The target is an M67 family metallopeptidase from a Gemmatimonadales bacterium, and the sequence shown may be one domain of it: MTLRLPEELLGDIRRHGEGAYPAECCGILAGRVADAGVKEVARLGPAVNRRTDDPHRYLIAPDDLRRLERDLRLEGLEIVGYYHSHPDHPAVPSAFDTEHAWPWYSYLIVRVEQGRGLEAASWTLDDEQPLMRPESLEVLSEV
The binder is a nanobody, a single antibody domain, and it starts as: DVQLVESGGGLVQPGGSLRLSCAASESIFSGGPMAWYRQGPGEQRELVAVIISSGRTIYADSVKGRFTISRDNAKNMVYLLMSNLRPEDTAVYYCNRGRSGPWGQGTQVTVSS

Co-folded model of the target and the binder:
């Protein structure tokens, strides 16, 4: 599977992680699903807070989430995944990330080392095993 | 809090059909995915089907073309219509959002002649 991400949006994600450092940032990936299930990120959704006790329940009210999804649908978009930063840790899922991942969604992790945004990696929950699998990340150049 | 109740399982002959239901609390149901998993004897729980809030569906290869997942957001219900059932579909079926708990009790599906 592949996550396609415009370079400009990856830059925005890095800046978000740098601004939150040394705390984690997180947010929403909105886009389209192309042939063969390739996810094409078209824009970022609003920043969200991860709950340490239930990351499936981001601190976004259910009505706000319904409104976001309605607005995305009007643009022909949907939530295709989430991103978060790892301050001073590799861009690999923690046990907590793996335990609380949802099937199908892409999970983009950005390493922020000493306040600088570095590499990003995308991950998906395995269909059979309780582990995250690397997803191909295709960064699209600006024209 | 989280509450998941599966129902609709039973004994059915090969080639038969069943419709499973899952009632979920509104806090689970709003805005997130719902999925069906199954666990056969001595096996790990495996993903069967996913429906995300946009209505997009994803199926395991073993059930593609035979099973249909659907959701009713007004009733906080998710369904699994199982057609052309085979003995290897025998399992306890669970609904959830991800692989973490809490889990419901599940509903037993037995496909036997």
């Amino acid at each position: 599977m592949t996550l396609r991400l415009p370079e400009e949006l990856l830059g925005d994600i890095r800046r978000h992680g740098e601004g939150a450092y040394p705390a984690e940032c997180c947010g929403i990936l909105a886009g389209r699903v192309a042939d063969a299930g390739v996810k094409e990120v078209a824009r970022l959704g609003p920043a969200v807070n991860r709950r340490t006790d239930d990351p499936h329940r981001y601190l976004i009210a259910p009505d706000d989430l319904r409104r976001l999804e309605r607005d995305l649908r009007l643009e022909g978009l949907e939530i295709v995944g989430y991103y978060h930063s790892h301050p001073d840790h590799p861009a690999v899922p923690s046990a907590f990330d793996t335990e609380h991942a949802w099937p199908w969604y892409s999970y983009l992790i950005v390493r922020v080392e000493q306040g600088r945004g570095l590499e990003a990696a995308s991950w998906t929950l395995d269909d059979e095993q309780p582990l995250m699998r690397p997803e191909s990340l295709e960064v699209l150049s600006e024209v | 809090d989280v509450q998941l109740v599966e129902s609709g399982g039973g004994l059915v002959q090969p080639g038969g059909s069943l419709r499973l239901s899952c009632a979920a609390s509104e806090s689970i149901f709003s805005g997130g995915p719902m999925a069906w998993y199954r666990q056969g004897p001595g096996e790990q729980r495996e993903l069967v089907a996913v429906i995300i809030s946009s209505g997009r569906t994803i199926y395991a290869d073993s059930v593609k073309g035979r099973f249909t997942i659907s959701r009713d957001n007004a009733k906080n219900m998710v369904y699994l219509l199982m057609s052309n059932l085979r003995p290897e579909d025998t399992a306890v079926y669970y609904c959830n959002r991800g692989r973490s708990g809490p889990w419901g009790q599940g509903t037993q599906v037995t496909v036997s002649s």

Residues are numbered sequentially along each chain. Every structure here is a computed model, and every verdict on binding is computed from those models too; nothing is measured.

Look first at the site. The target offers a run of bulky residues, Trp102, Pro103, Trp104 and Tyr105, with Pro62 and Val33 nearby. Around them sit acidic residues: Glu69, Glu78, Asp127 and Glu128. In the starting model, the binder's CDR2 does much of the work. Its Val50 lies against Pro103, Ile52 against Trp104 and Tyr105, and Ile58 against Trp104. Ser53 hydrogen-bonds to Glu69, Ser54 to Glu78, and Arg56 forms a salt bridge with Glu78. From CDR1, Pro33 meets Trp102 and Tyr105. Each candidate below changes the best design so far, which we call the incumbent.

Q: We are deciding which designs to keep, so may I ask whether the candidate with p.Phe29Leu and p.Gly31Tyr in CDR1 and p.Ser100Gly in CDR3 should bind the target worse than the starting design?

A: No, it is predicted to bind better, and it becomes the incumbent. Gly31 only brushes target Leu65 and Glu69, whereas Tyr31 lies against Pro62. Residue 29 has no steady contact before or after, and residue 100 gives up only a faint touch on Glu99. The aromatic surface of Tyr31 probably helps, but the three edits arrive together and none can claim the gain.

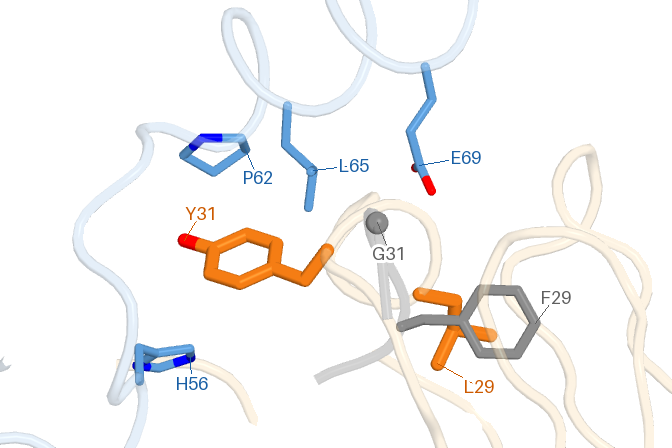
p.Gly31Tyr and p.Phe29Leu, with the old side chains in gray, the new ones in orange, and target His56, Pro62, Leu65 and Glu69 in blue. These views use one predicted model apiece and draw its polar contacts as dashes; the text follows the consensus of the predictions, so the two can differ.

Q: Following p.Tyr31Phe in CDR1 and p.Arg99Thr in CDR3, how does the binder compare with the incumbent in its predicted binding?

A: It is predicted to bind worse, so the incumbent stays. Phe31 loses the contact with Pro62. Arg99, which grazes several target residues including Glu99 and Glu128, gives way to a Thr that grazes only His100 and Ala101. Ile58 also loses Pro103, and Ala60 loses Glu128. Removing a positive charge near acidic residues may hurt, but the pair cannot be separated.

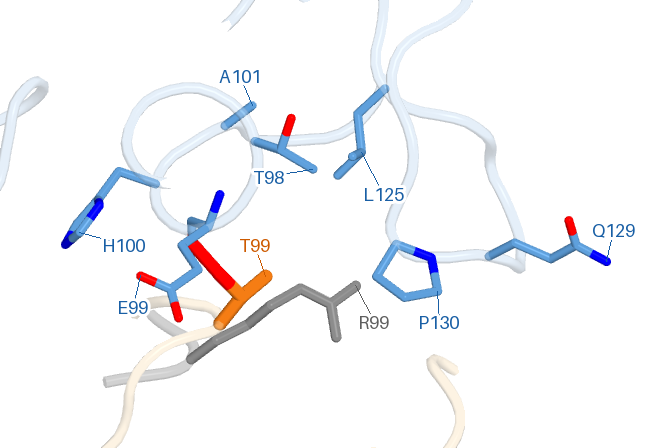
p.Arg99Thr, with target Thr98, Glu99, His100, Ala101, Leu125, Gln129 and Pro130.

Q: Does predicted binding survive p.Arg56Ser, in CDR2, intact?

A: No, it weakens greatly in the prediction, and the incumbent stays. Arg56 lies against Val33 and Trp104 and makes a salt bridge with Glu78. With Ser56, the model no longer settles on a trustworthy docking arrangement, so there are no new contacts to read. This edit stands alone, and the likely reason is that a short, uncharged Ser cannot replace the charge pairing with Glu78.

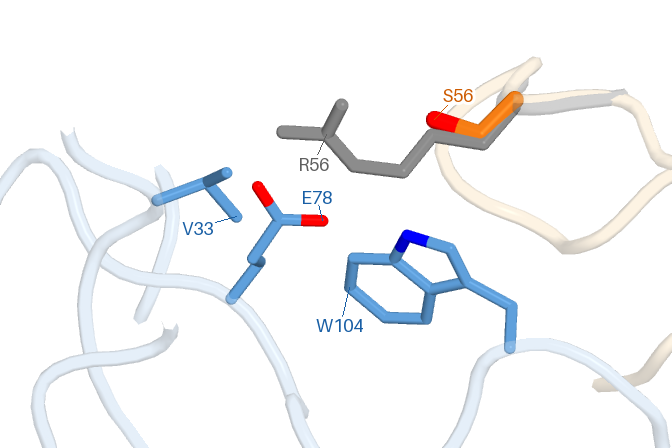
p.Arg56Ser, with the variant laid onto the earlier design's pose, beside target Val33, Glu78 and Trp104.

Q: Tell me if p.Arg56Tyr in CDR2, together with p.Arg99Tyr in CDR3, compromises predicted binding.

A: Yes, binding is predicted to be far worse, and the incumbent stays. Again the model finds no docking it can trust. Tyr56 brings aromatic surface but no positive charge to answer Glu78, a plausible reason for the loss. The edit at 99 also removes an Arg, one with only light contacts, and its share is unknown.

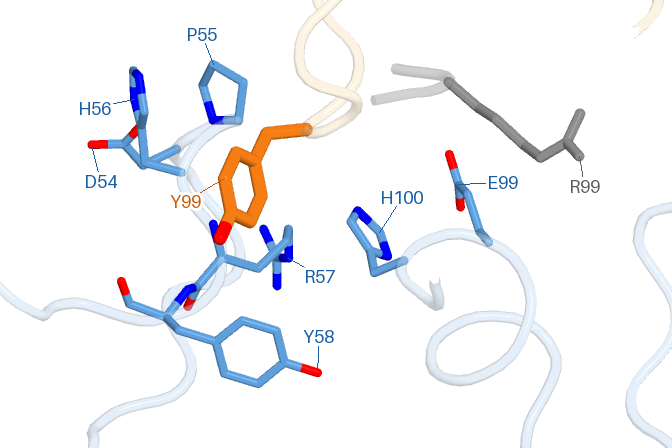
p.Arg99Tyr, with the variant laid onto the earlier design's pose, near target residues including Asp54, His56, Arg57, Tyr58 and Glu99.

Q: May I ask whether the candidate with p.Arg97Ala, in CDR3, should bind the target worse than the incumbent?

A: No, it is predicted to bind about the same, and the incumbent is kept. Arg97 makes only a glancing contact with Trp102; Ala97 does likewise and also grazes Tyr58. With so little resting on this side chain, it is unsurprising that trimming it changes little.

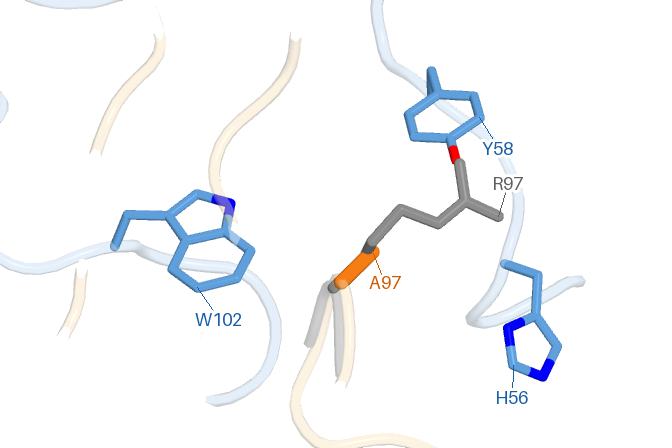
p.Arg97Ala, with target His56, Tyr58 and Trp102.

Q: Following p.Ser53Lys in CDR2 and p.Arg97Asp in CDR3, how does the binder compare with the incumbent?

A: It is predicted to bind far worse, and the incumbent stays. Ser53 hydrogen-bonds to Glu69, and in the new model no dependable docking remains in which to look for a replacement. Lys53 could in principle attract Glu69, so charge alone does not explain the loss; its greater size may be the trouble. Asp97 also reverses a charge, so the blame cannot be assigned.

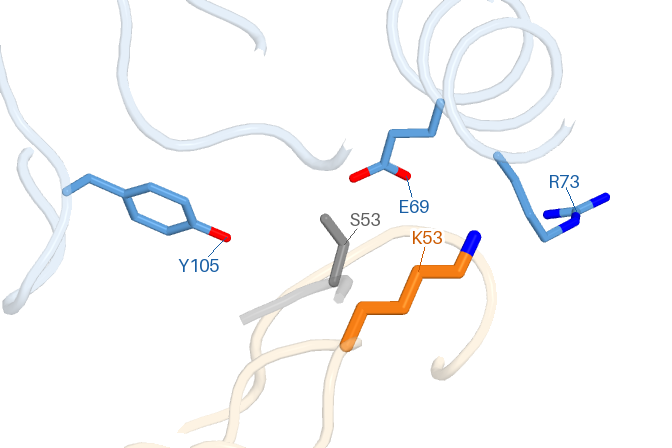
p.Ser53Lys, with target Glu69, Arg73 and Tyr105.

Q: Does predicted binding survive p.Ile52Leu, in CDR2, intact?

A: Yes, and it improves in the prediction, so Leu52 is carried forward in a new incumbent. Both Ile52 and Leu52 lie against Trp104 and Tyr105. Elsewhere, Ser54 loses its hydrogen bond to Glu78 and Arg56 its contact with Val33. The listed contacts therefore do not explain the gain; perhaps the differently branched side chain simply fits better.

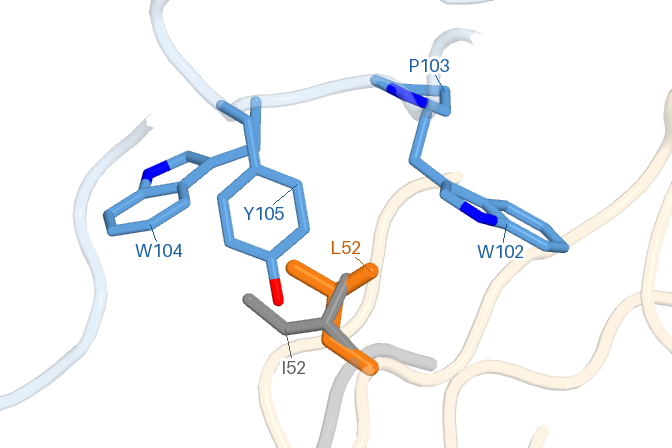
p.Ile52Leu, with target Trp102, Pro103, Trp104 and Tyr105.

Q: Tell me if p.Leu52Thr in CDR2, paired with p.Gly98Arg in CDR3, compromises predicted binding.

A: Yes, binding is predicted to be far worse, and the incumbent stays. Thr52 keeps Tyr105 but loses Trp104, while residue 98 merely skims Trp102 before and after. The whole binder shifts: Ile58 loses Asp127, although Pro33 gains Tyr105 and Ser54 regains Glu78. A smaller, more polar side chain probably suits the aromatic pair less well, but Arg98 may contribute.

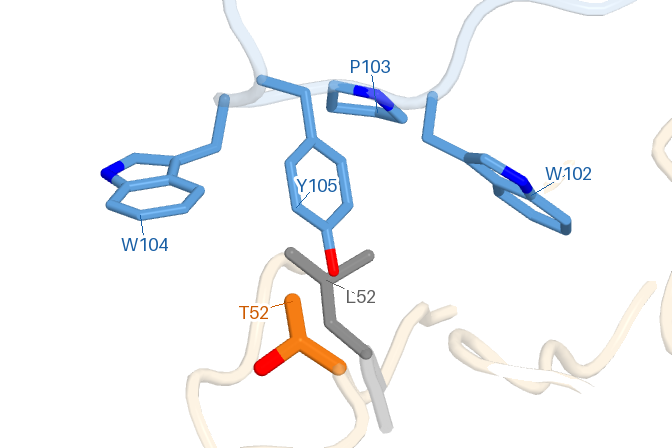
p.Leu52Thr, with target Trp102, Pro103, Trp104 and Tyr105.

Q: May I ask whether the candidate with p.Leu52Trp, in CDR2, should bind the target worse than the incumbent?

A: Yes, it is predicted to bind worse, and the incumbent stays. Yet Trp52 keeps Trp104 and Tyr105, adds Pro103 and gains a hydrogen bond to Tyr105, while the backbone of Gly32 gains one to Glu69. More contacts do not mean a better prediction here. The contacts leave the result unexplained, though the bulk of Trp may carry a cost they do not show.

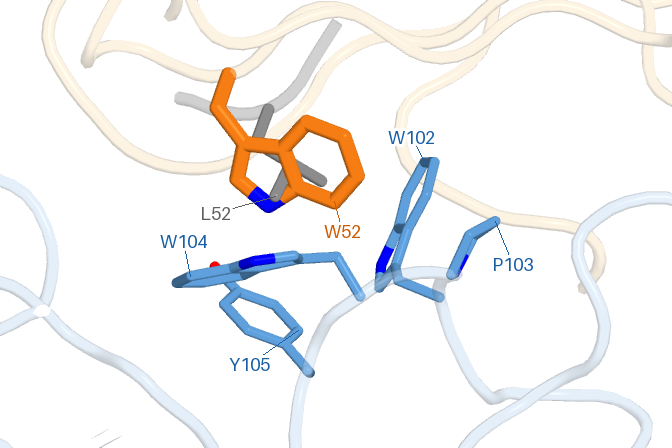
p.Leu52Trp, with target Trp102, Pro103, Trp104 and Tyr105.

Q: Following p.Ser53Asp and p.Arg56Gly, both in CDR2, how does the binder compare with the incumbent?

A: It is predicted to bind far worse, and the incumbent stays. The incumbent has Ser53 hydrogen-bonded to Glu69 and Arg56 paired with Glu78 and resting on Trp104. The new model offers no reliable docking. Asp53 would put a negative charge near Glu69, and Gly56 removes a positive one near Glu78; either could plausibly do harm, and they are not tested apart.

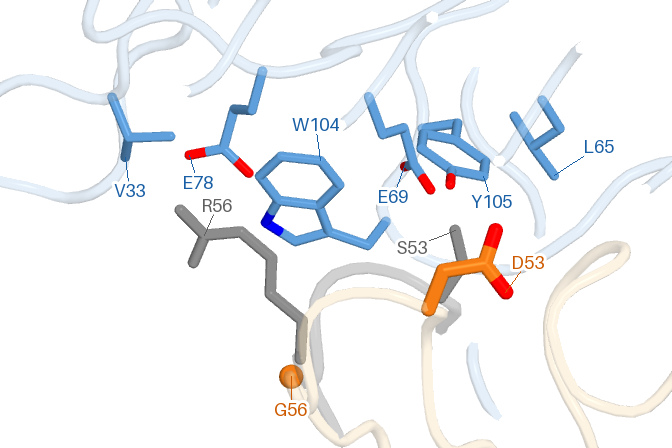
p.Ser53Asp and p.Arg56Gly, with the variant laid onto the earlier design's pose, near target Val33, Leu65, Glu69, Glu78, Trp104 and Tyr105.

Q: Does predicted binding survive p.Ile28Val in CDR1 and p.Tyr59Asn in CDR2 intact?

A: Yes, and it improves in the prediction, so both edits are carried forward in a new incumbent. Neither position explains much directly: residue 28 has no steady target contact, and residue 59 only skims Asp127 before and after. Nearby, Ser62 gains a hydrogen bond to Glu128, but Asp61 loses a backbone one to it, and Glu46 and Asp61 now sit near like charges. The cause stays open.

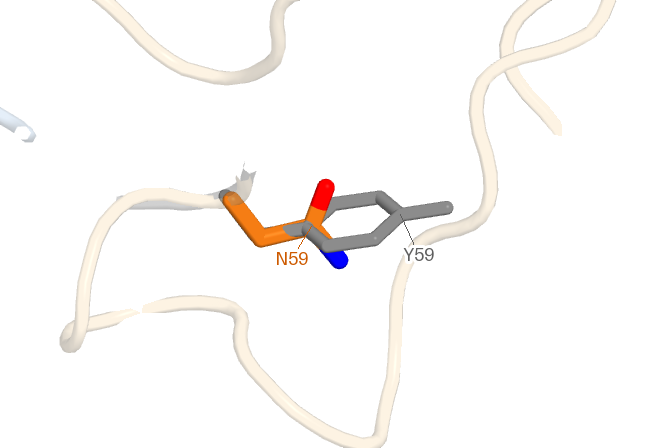
p.Tyr59Asn, with no target residue close enough to be drawn.

Q: Tell me if p.Tyr31Lys in CDR1, together with p.Ser53Phe in CDR2, compromises predicted binding.

A: Yes, binding is predicted to be far worse, and the incumbent stays. Tyr31 rests on Pro62 and Arg66; Lys31 holds neither. Phe53 swaps the hydrogen bond to Glu69 for contacts with Glu69 and Ile79. The binder shifts, and Ile58 loses Pro103 and Asp127. Lys31 would bring positive charge towards Arg66, and Phe53 cannot hydrogen-bond through its side chain; both may matter.

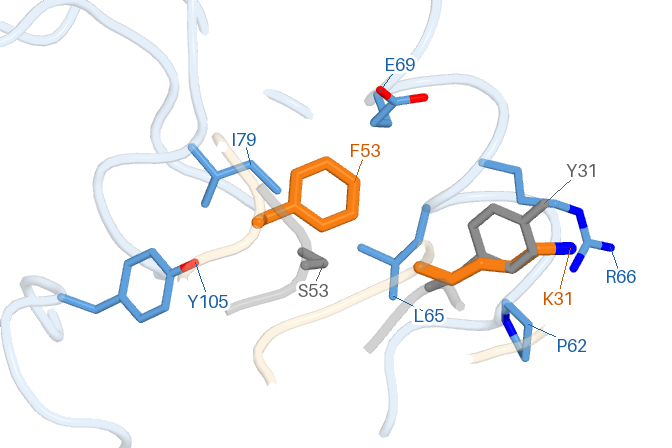
p.Ser53Phe and p.Tyr31Lys, with target Pro62, Leu65, Arg66, Glu69, Ile79 and Tyr105.

Q: May I ask whether the candidate with p.Pro33Phe, in CDR1, should bind the target worse than the incumbent?

A: Yes, it is predicted to bind far worse, and the incumbent stays. Phe33 still lies against Trp102, as Pro33 does, so the local contact survives. But the binder shifts, and Lys64 loses its salt bridge with Asp127. The larger ring probably does not fit in the space that Pro occupies.

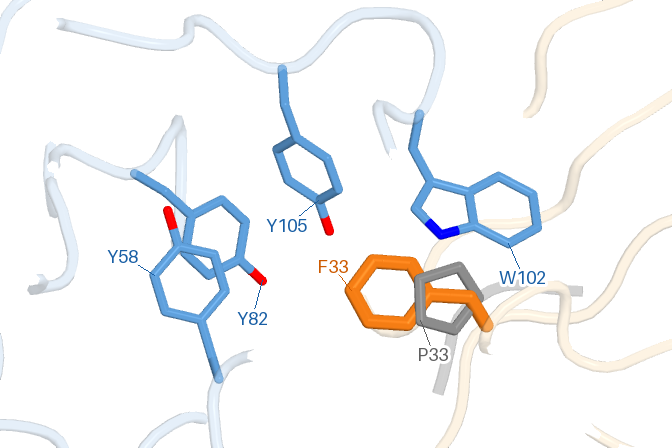
p.Pro33Phe, with target Tyr58, Tyr82, Trp102 and Tyr105.

Q: Following p.Val50Leu, in CDR2, how does the binder compare with the incumbent?

A: It is predicted to bind far worse, and the incumbent stays. Val50 touches Trp102 and Pro103; Leu50 touches Pro103 and Trp104. As the binder shifts, Ala35 loses Trp102 and Ile58 loses Pro103 and Asp127, while Leu47 gains contacts with Asp127. Both side chains are greasy, so the slightly larger size is the likelier problem.

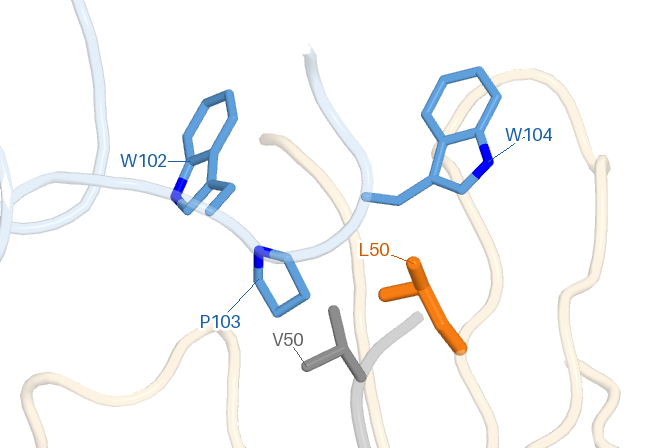
p.Val50Leu, with target Trp102, Pro103 and Trp104.

Q: Does predicted binding survive p.Val28Thr and p.Pro33Leu in CDR1, with p.Arg56Lys in CDR2, intact?

A: No, it weakens greatly in the prediction, and the incumbent stays. Residue 28 has no steady contact either way. Leu33 trades Trp102 for Pro103, Trp104 and Tyr105. Lys56 loses both the salt bridge with Glu78 and the contact with Trp104, touching Val33 instead, even though it keeps the positive charge. The binder docks differently, and the three edits cannot be untangled.

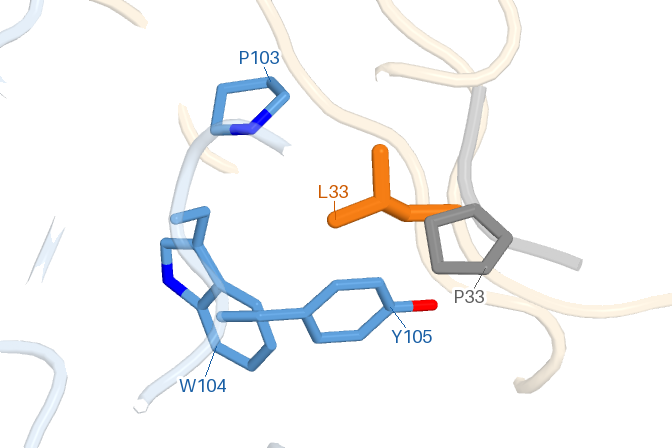
p.Pro33Leu, with the old binder laid onto the new pose, near target Pro103, Trp104 and Tyr105.

The last incumbent is therefore the overall best, predicted to bind far better than the starting design. It carries p.Ile28Val, p.Phe29Leu, p.Gly31Tyr, p.Ile52Leu, p.Tyr59Asn and p.Ser100Gly: DVQLVESGGGLVQPGGSLRLSCAASESVLSYGPMAWYRQGPGEQRELVAVILSSGRTINADSVKGRFTISRDNAKNMVYLLMSNLRPEDTAVYYCNRGRGGPWGQGTQVTVSS

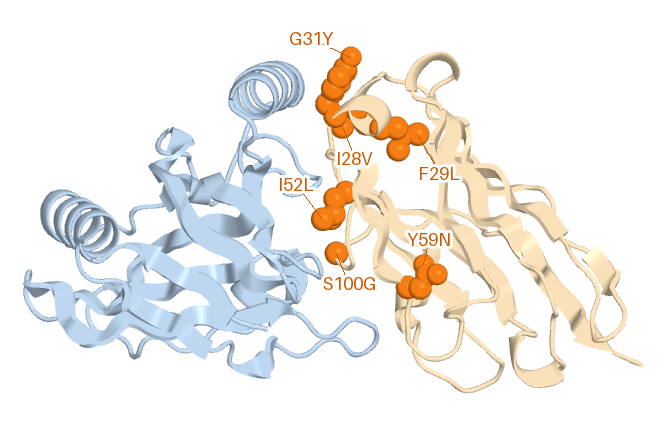
The whole final complex, with the target in pale blue, the binder in pale orange, and the side chains that differ from the start as orange spheres.

So what does this target want from a binder? The predictions favor a compact, greasy centre against Trp102 to Tyr105. Position 50 wants Val, since Leu alone is far worse. Position 52 prefers Leu to Ile, and Trp alone is worse; Thr also fails, though in company. Position 33 wants Pro: Phe alone is far worse, and Leu fails among other edits.

Around that centre, the predictions favor matching the target's acidic residues. Keep Arg at 56, facing Glu78. Ser alone is far worse there, and Tyr, Gly and Lys all fail in combinations, so positive charge by itself may not be enough. Keep a small Ser at 53, beside Glu69; Lys, Asp and Phe all fail, though always with a partner edit. Tyr at 31 looks useful beside Pro62, but it is never tested alone. Arg97 can be trimmed to Ala at little predicted cost.

Avoid extra bulk in the centre, avoid losing Arg56, and do not judge a candidate by the number of its contacts alone.